# Substitutions in a minibinder against a DNA methyltransferase-family protein

The starting design is a 92-residue minibinder that rests its first two helices against a helix and the following loop of its target, methylated-DNA-(protein)-cysteine S-methyltransferase DNA binding protein.

Target: MQQEPDEFAELVLEVAERIPPGRVLSYGDVAELLGRGGPRQVGRVMARWGGGVPWWRVIRADGSPPPGHEVRALQEYLAEGTPLGQDGTRVDMRRARWDGRS

Starting design: SKVSEAFYLGALELLVESPDPQAKQNLLNAVASMGPETMLRFMKKIKENADQFTEQELRDIYQGLYNLAMELKEKEGSSPEMEALLKFLREQ

Predicted structure:
Amino acid sequence: MQQEPDEFAELVLEVAERIPPGRVLSYGDVAELLGRGGPRQVGRVMARWGGGVPWWRVIRADGSPPPGHEVRALQEYLAEGTPLGQDGTRVDMRRARWDGRS
Amino acid sequence: SKVSEAFYLGALELLVESPDPQAKQNLLNAVASMGPETMLRFMKKIKENADQFTEQELRDIYQGLYNLAMELKEKEGSSPEMEALLKFLREQ
Repeated sequence: MQQEPDEFAELVLEVAERIPPGRVLSYGDVAELLGRGGPRQVGRVMARWGGGVPWWRVIRADGSPPPGHEVRALQEYLAEGTPLGQDGTRVDMRRARWDGRS
Repeated sequence: SKVSEAFYLGALELLVESPDPQAKQNLLNAVASMGPETMLRFMKKIKENADQFTEQELRDIYQGLYNLAMELKEKEGSSPEMEALLKFLREQ
């Protein structure tokens, strides 16, 4: 098991750092933007290495924040003005998804 | 409404702890966008935890929520939920 992020992990973390406040990508969106990997691989990178980047901005396609971090992620969404769903537990992916462009 | 307790806990903590006026304003705007029932529920949560605020902070928060409630009423008209919200705000 690697003790440092490999090239793919570094690319995932770089994408996460580029997502603007108030926007999100799904795990699958990140893989699609990189042109490699899949949502499970991206999710594992975020779980293992994501603590130093805006990890709350990379989430499940259904808008769910990372498990075990729901309150902290929610605080970040509220602070950044990220669109939320009606129940306040999920990001509204339709309105919040970043298009990947500057 | 079906808004979770986690939402209210996260919102309350942000309101108490954040030094950032913009983050607090974004929070109030998000609560208001979820409708008058959610606004009322959040205000009651603030009141239940009033000891975590100064009196001036509470006045500022309630004034901000009152302004947002009046804006929502102007745009969408009245409802039983809106009138309950405004009644609660006037009593503070």

In binder helix 1, Phe7 nestles among target Leu74, Leu78, Leu84 and Gly88, Glu13 hydrogen-bonds to target Gln75, and Leu14 covers target Leu78 and Ala79. Helix 2 adds Ala23, Asn26 and Leu27 around target Leu78, Ala79 and Gly81. Binder Val3, Ser4 and Met34 meet Asp87 in the target loop.

All structures and outcomes here come from computation, not measurement. Each variant is compared with the baseline, the best design so far.

## Leucine 27 to histidine

What happens when histidine replaces this helix 2 leucine?

Result: The variant ranks far worse and is dropped. Leu27 rests against target Leu78, whereas the histidine variant cannot be placed reliably. A polar ring probably suits that hydrophobic neighbor poorly.

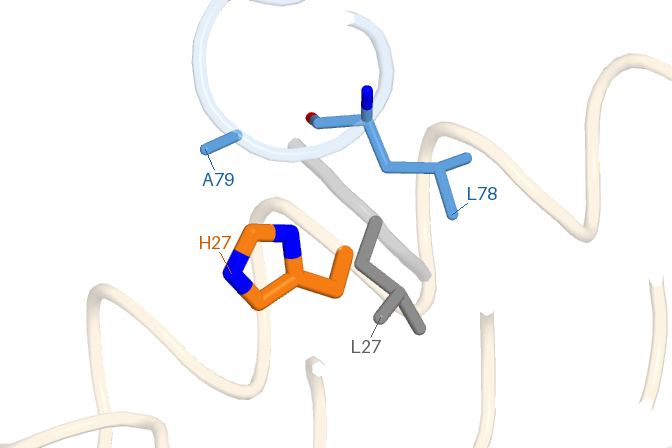
Leucine 27 to histidine overlaid on the baseline pose, with the old side chain gray, the new one orange, and target Leu78 and Ala79 blue. Dashes in these pictures mark polar contacts in a single prediction; a bond that most other predictions lack is treated as absent in the text.

## Valine 3 to tyrosine, asparagine 26 to tyrosine, methionine 34 to threonine

How does the binder fare with three new hydroxyl-bearing side chains?

Result: The modelled interaction gets much weaker, so the baseline stays. Val3 and Met34 touch target Asp87, and Asn26 hydrogen-bonds to the backbone of target Ala79. The variant's placement is uncertain, and this comparison cannot apportion the loss.

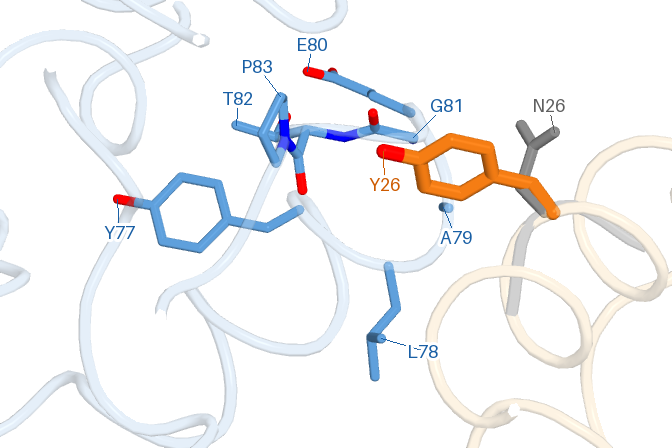
Asparagine 26 to tyrosine overlaid on the baseline pose, near target Tyr77 through Pro83.

## Asparagine 26 to arginine, serine 33 to lysine, glutamine 56 to glutamate

What follows when three neutral residues become charged?

Result: The combination is predicted to diminish binding sharply and is discarded. No dependable binding arrangement emerges. Of the original residues, only Asn26 consistently contacts the target, making its replacement the likeliest cause, though an unproven one.

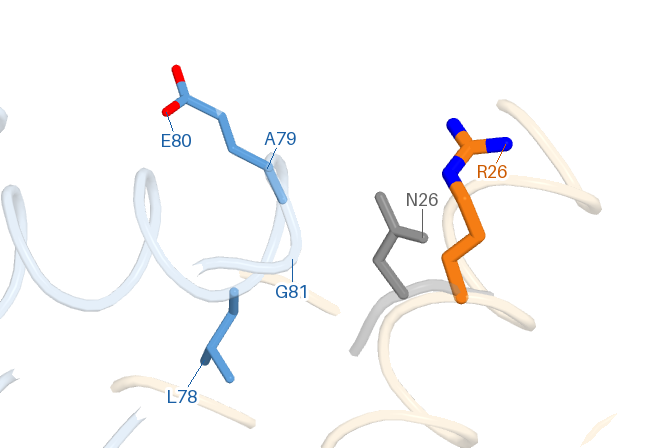
Asparagine 26 to arginine superimposed on the baseline pose, beside target Leu78 through Gly81.

## Alanine 23 to tryptophan

What does a large aromatic ring do at this helix 2 position?

Result: It is computed to be highly unfavorable, and alanine stays. The methyl group of Ala23 lies against target Ala79, while the variant has no well-defined position on the target. There is probably too little room for an indole.

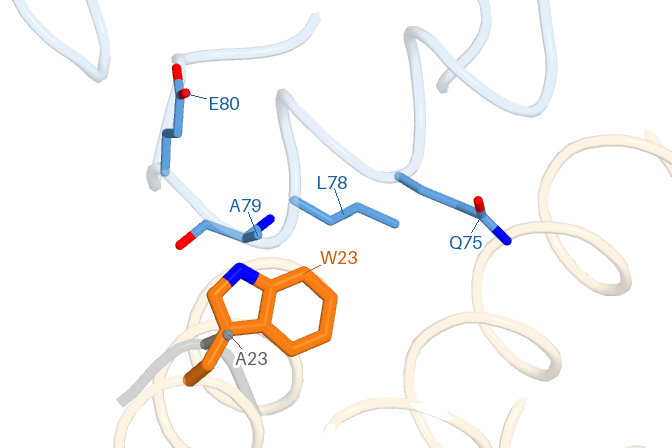
Alanine 23 to tryptophan overlaid on the baseline pose, with target Gln75, Leu78, Ala79 and Glu80.

## Asparagine 26 to tyrosine

How does this substitution behave alone?

Result: It ranks far below the baseline and is not kept. Asn26 hydrogen-bonds to the backbone of target Ala79 and touches Gly81 where the target helix ends. With tyrosine, the complex cannot be modelled with confidence. A short amide seems to fit this backbone in a way a long ring cannot, which could also explain the earlier variant containing Tyr26.

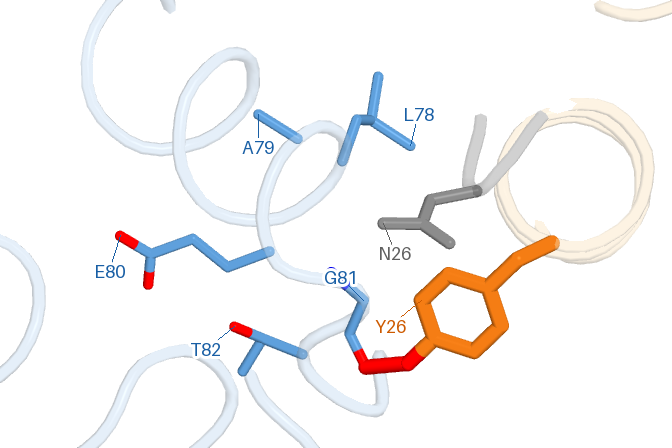
Asparagine 26 to tyrosine, beside target Leu78 through Thr82.

## Glutamate 13 to leucine

What comes of exchanging a charge for a hydrocarbon in helix 1?

Result: The substitution is predicted to boost binding greatly and enters the baseline. The hydrogen bond from Glu13 to target Gln75 disappears, and Leu13 only grazes target Val71 and Gln75. However, binder Glu17 now bonds to Gln75, and binder Leu9 settles against Val71. The gain may owe more to these neighbors than to the leucine's own contacts.

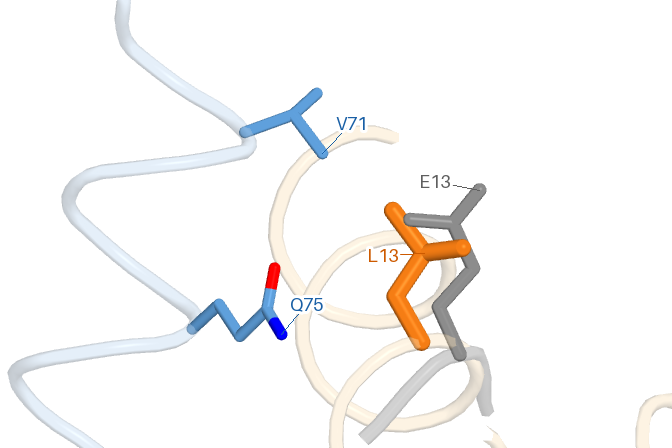
Glutamate 13 to leucine, with target Val71 and Gln75.

## Asparagine 26 to tyrosine, with Leu13 present

How does Tyr26 fare on the updated baseline?

Result: Again the modelled interaction gets much weaker, and Asn26 is retained. Its contacts with target Ala79 and Gly81 give way to an uncertain placement. The change in helix 1 apparently cannot compensate.

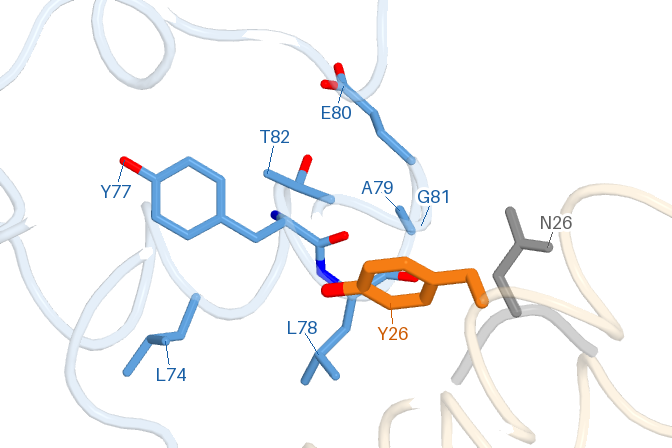
Asparagine 26 to tyrosine superimposed on the baseline pose, with target Leu74 and Tyr77 through Thr82.

## Alanine 6 to leucine

Does a longer side chain early in helix 1 change the prediction?

Result: The ranking is essentially unchanged, so Ala6 remains. Alanine brushes target Glu70, Val71 and Leu74, while leucine reaches target Thr89, and binder Leu13 gains contact with target Gln75. Added contact need not bring a predicted gain.

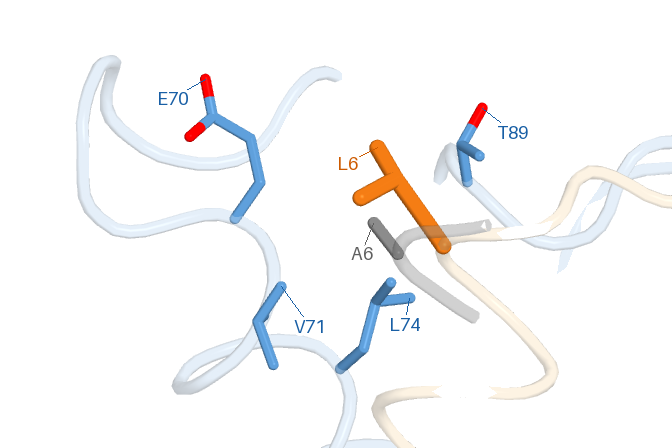
Alanine 6 to leucine, among target Glu70, Val71, Leu74 and Thr89.

## Glycine 10 to alanine

What is the effect of adding a methyl group within helix 1?

Result: This variant ranks better and becomes the baseline. Gly10 scarcely reaches target Val71, Gln75 and Leu78, whereas Ala10 sits against target Leu74 and Gln75. Binder Leu13 and Asn26 gain packing with target Gln75 and Ala79, respectively, although Leu27 loosens from target Leu78. The methyl plausibly fills a small gap, and alanine also favors a helix more than glycine does.

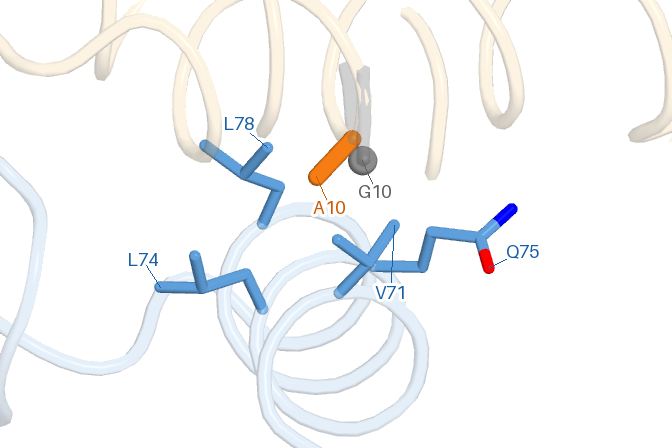
Glycine 10 to alanine, facing target Val71, Leu74, Gln75 and Leu78.

## Leucine 14 to valine, leucine 27 to valine, serine 33 to glutamate

How do two shorter hydrophobic residues and a new negative charge act together?

Result: The set is computed to be favorable, and all three are carried forward. Leu14 contacts target Leu78 and Ala79, while Val14 contacts Gln75 and Ala79. Val27 restores close contact with target Leu78. Glu33 forms a salt bridge with target Arg95, where Ser33 has no regular partner. Any of these could contribute, and this variant does not separate them.

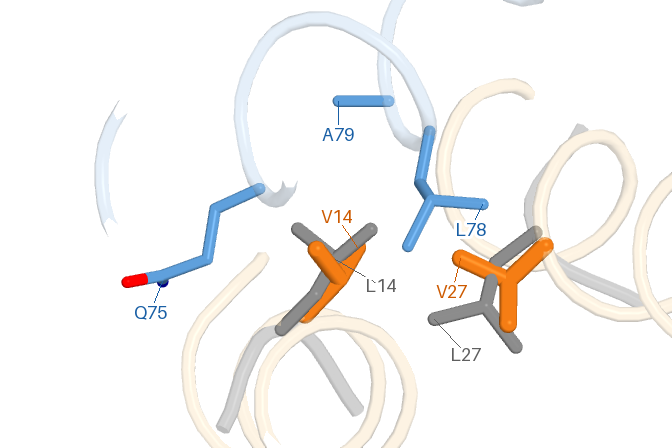
Leucine 14 to valine and leucine 27 to valine, with target Gln75, Leu78 and Ala79.

## Serine 4 to histidine

What does an imidazole ring do in the binder's opening loop?

Result: Predicted binding stays about level, and Ser4 is kept. Both residues make a backbone-to-backbone hydrogen bond with target Asp87. Histidine trades serine's additional bond to that backbone for contact with target Thr89, while binder Met34 loses touch with target Gln86. These changes may roughly cancel.

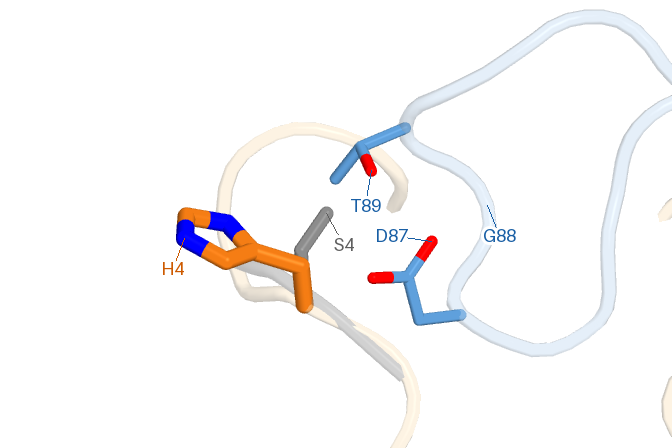
Serine 4 to histidine, beside target Asp87, Gly88 and Thr89.

## Alanine 6 to leucine, with Ala10 and Val14 present

How does Leu6 fare now that helix 1 has changed?

Result: It is computed to be roughly neutral and is left out. Like alanine, leucine only skims target Val71 and Leu74, adding a faint touch on Thr89. Binder Ser4 loses its additional bond to target Asp87, and Val14 its contact with target Ala79, without evident cost.

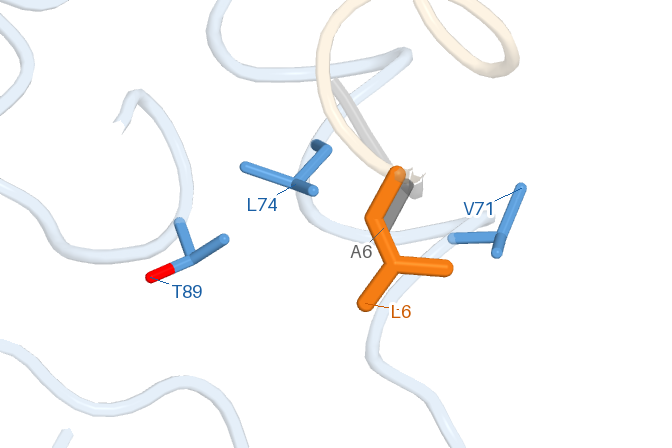
Alanine 6 to leucine, near target Val71, Leu74 and Thr89.

## Valine 14 to leucine

What happens when position 14 alone returns to its starting residue?

Result: The variant ranks worse, so Val14 stays. Leucine keeps valine's contacts with target Gln75 and Ala79 and adds Leu78. Yet binder Val27 loses Leu78, and binder Glu17 loses its bond to Gln75, suggesting that leucine crowds its neighbors. This comparison isolates an advantage for Val14 in the present baseline.

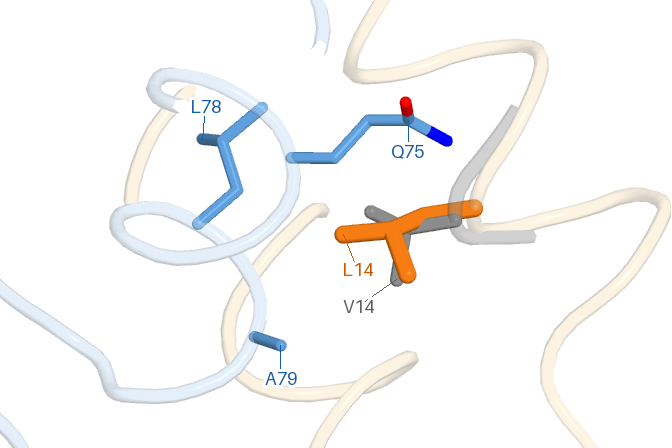
Valine 14 to leucine, with target Gln75, Leu78 and Ala79.

## Valine 14 to histidine

How does the same position respond to a polar ring?

Result: Histidine is predicted to diminish binding greatly and is rejected. It still touches target Ala79 but gives up valine's contact with Gln75. Its bulk and polarity probably both fit poorly at a site suited to a compact hydrocarbon.

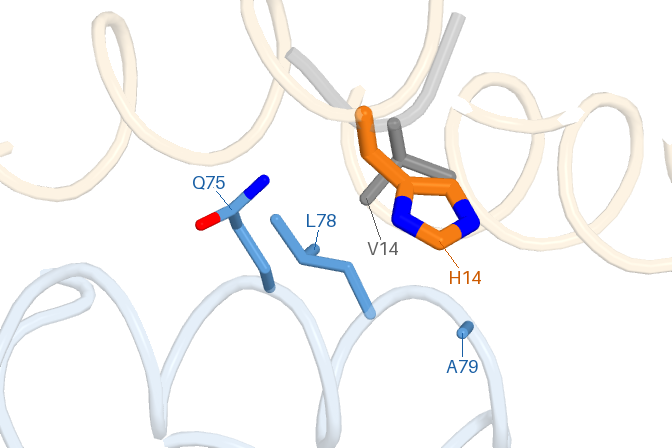
Valine 14 to histidine, with target Gln75, Leu78 and Ala79.

## Leucine 72 to lysine

Does a positive charge in binder helix 4 matter?

Result: The modelled interaction is about as strong as before, and the baseline stands. Neither residue maintains contact with the target, which probably explains the indifference.

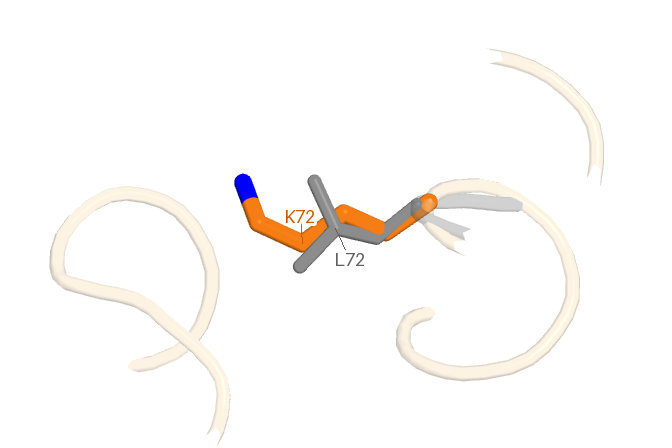
Leucine 72 to lysine, with no target residue near enough to draw.

## Leucine 9 to isoleucine

What does moving the side-chain branch toward the backbone do?

Result: The two designs rank about equally, and Leu9 remains. Leucine lies against target Val71, while isoleucine only brushes it, so the closeness of this contact appears to matter little.

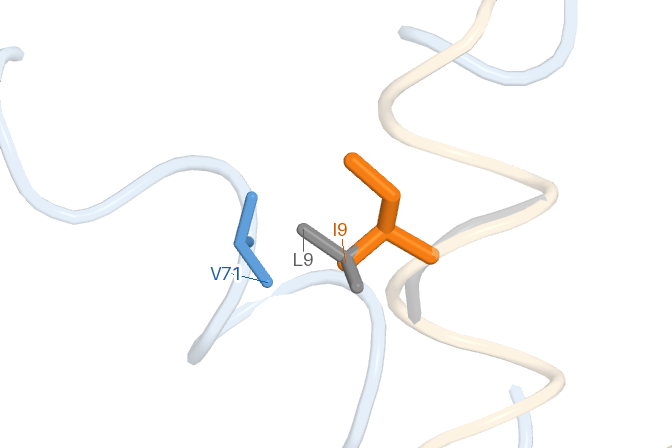
Leucine 9 to isoleucine, beside target Val71.

## The highest-ranked design

The best design ranks far better than the start and has a confidently predicted interface. It carries glycine 10 to alanine, glutamate 13 to leucine, leucine 14 to valine, leucine 27 to valine and serine 33 to glutamate.

Final design: SKVSEAFYLAALLVLVESPDPQAKQNVLNAVAEMGPETMLRFMKKIKENADQFTEQELRDIYQGLYNLAMELKEKEGSSPEMEALLKFLREQ

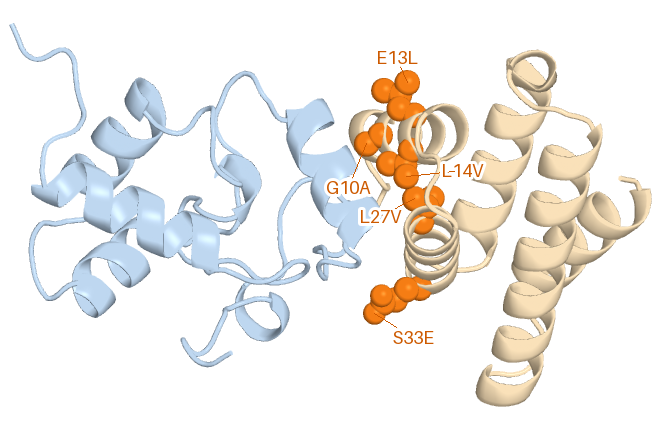
The whole final complex, with the target pale blue, the binder pale orange, and side chains that differ from the start as orange spheres.

## What this target wants from a binder

Along the target helix from Leu74 to Ala79, the predictions favor compact nonpolar residues: alanine at binder positions 10 and 23, and valine at 14. Val27 fits this pattern but is not tested alone. Leucine is strongly preferred to glutamate at 13, with binder Glu17 supplying the hydrogen bond to target Gln75. At the helix's end, the predictions favor the short amide of binder Asn26, bonded to the target backbone.

The modelled interface also includes binder Phe7 against target Leu78, Leu84 and Gly88, Ser4 bonded to target Asp87, Met34 against target Gln86, and Glu33 paired with target Arg95, although their separate contributions are unresolved. Binder positions 4, 6, 9 and 72 tolerate the substitutions tried without benefiting.

The predictions argue against histidine at 14 or 27, leucine at 14 alongside Val27, tryptophan at 23, and tyrosine or probably arginine at 26.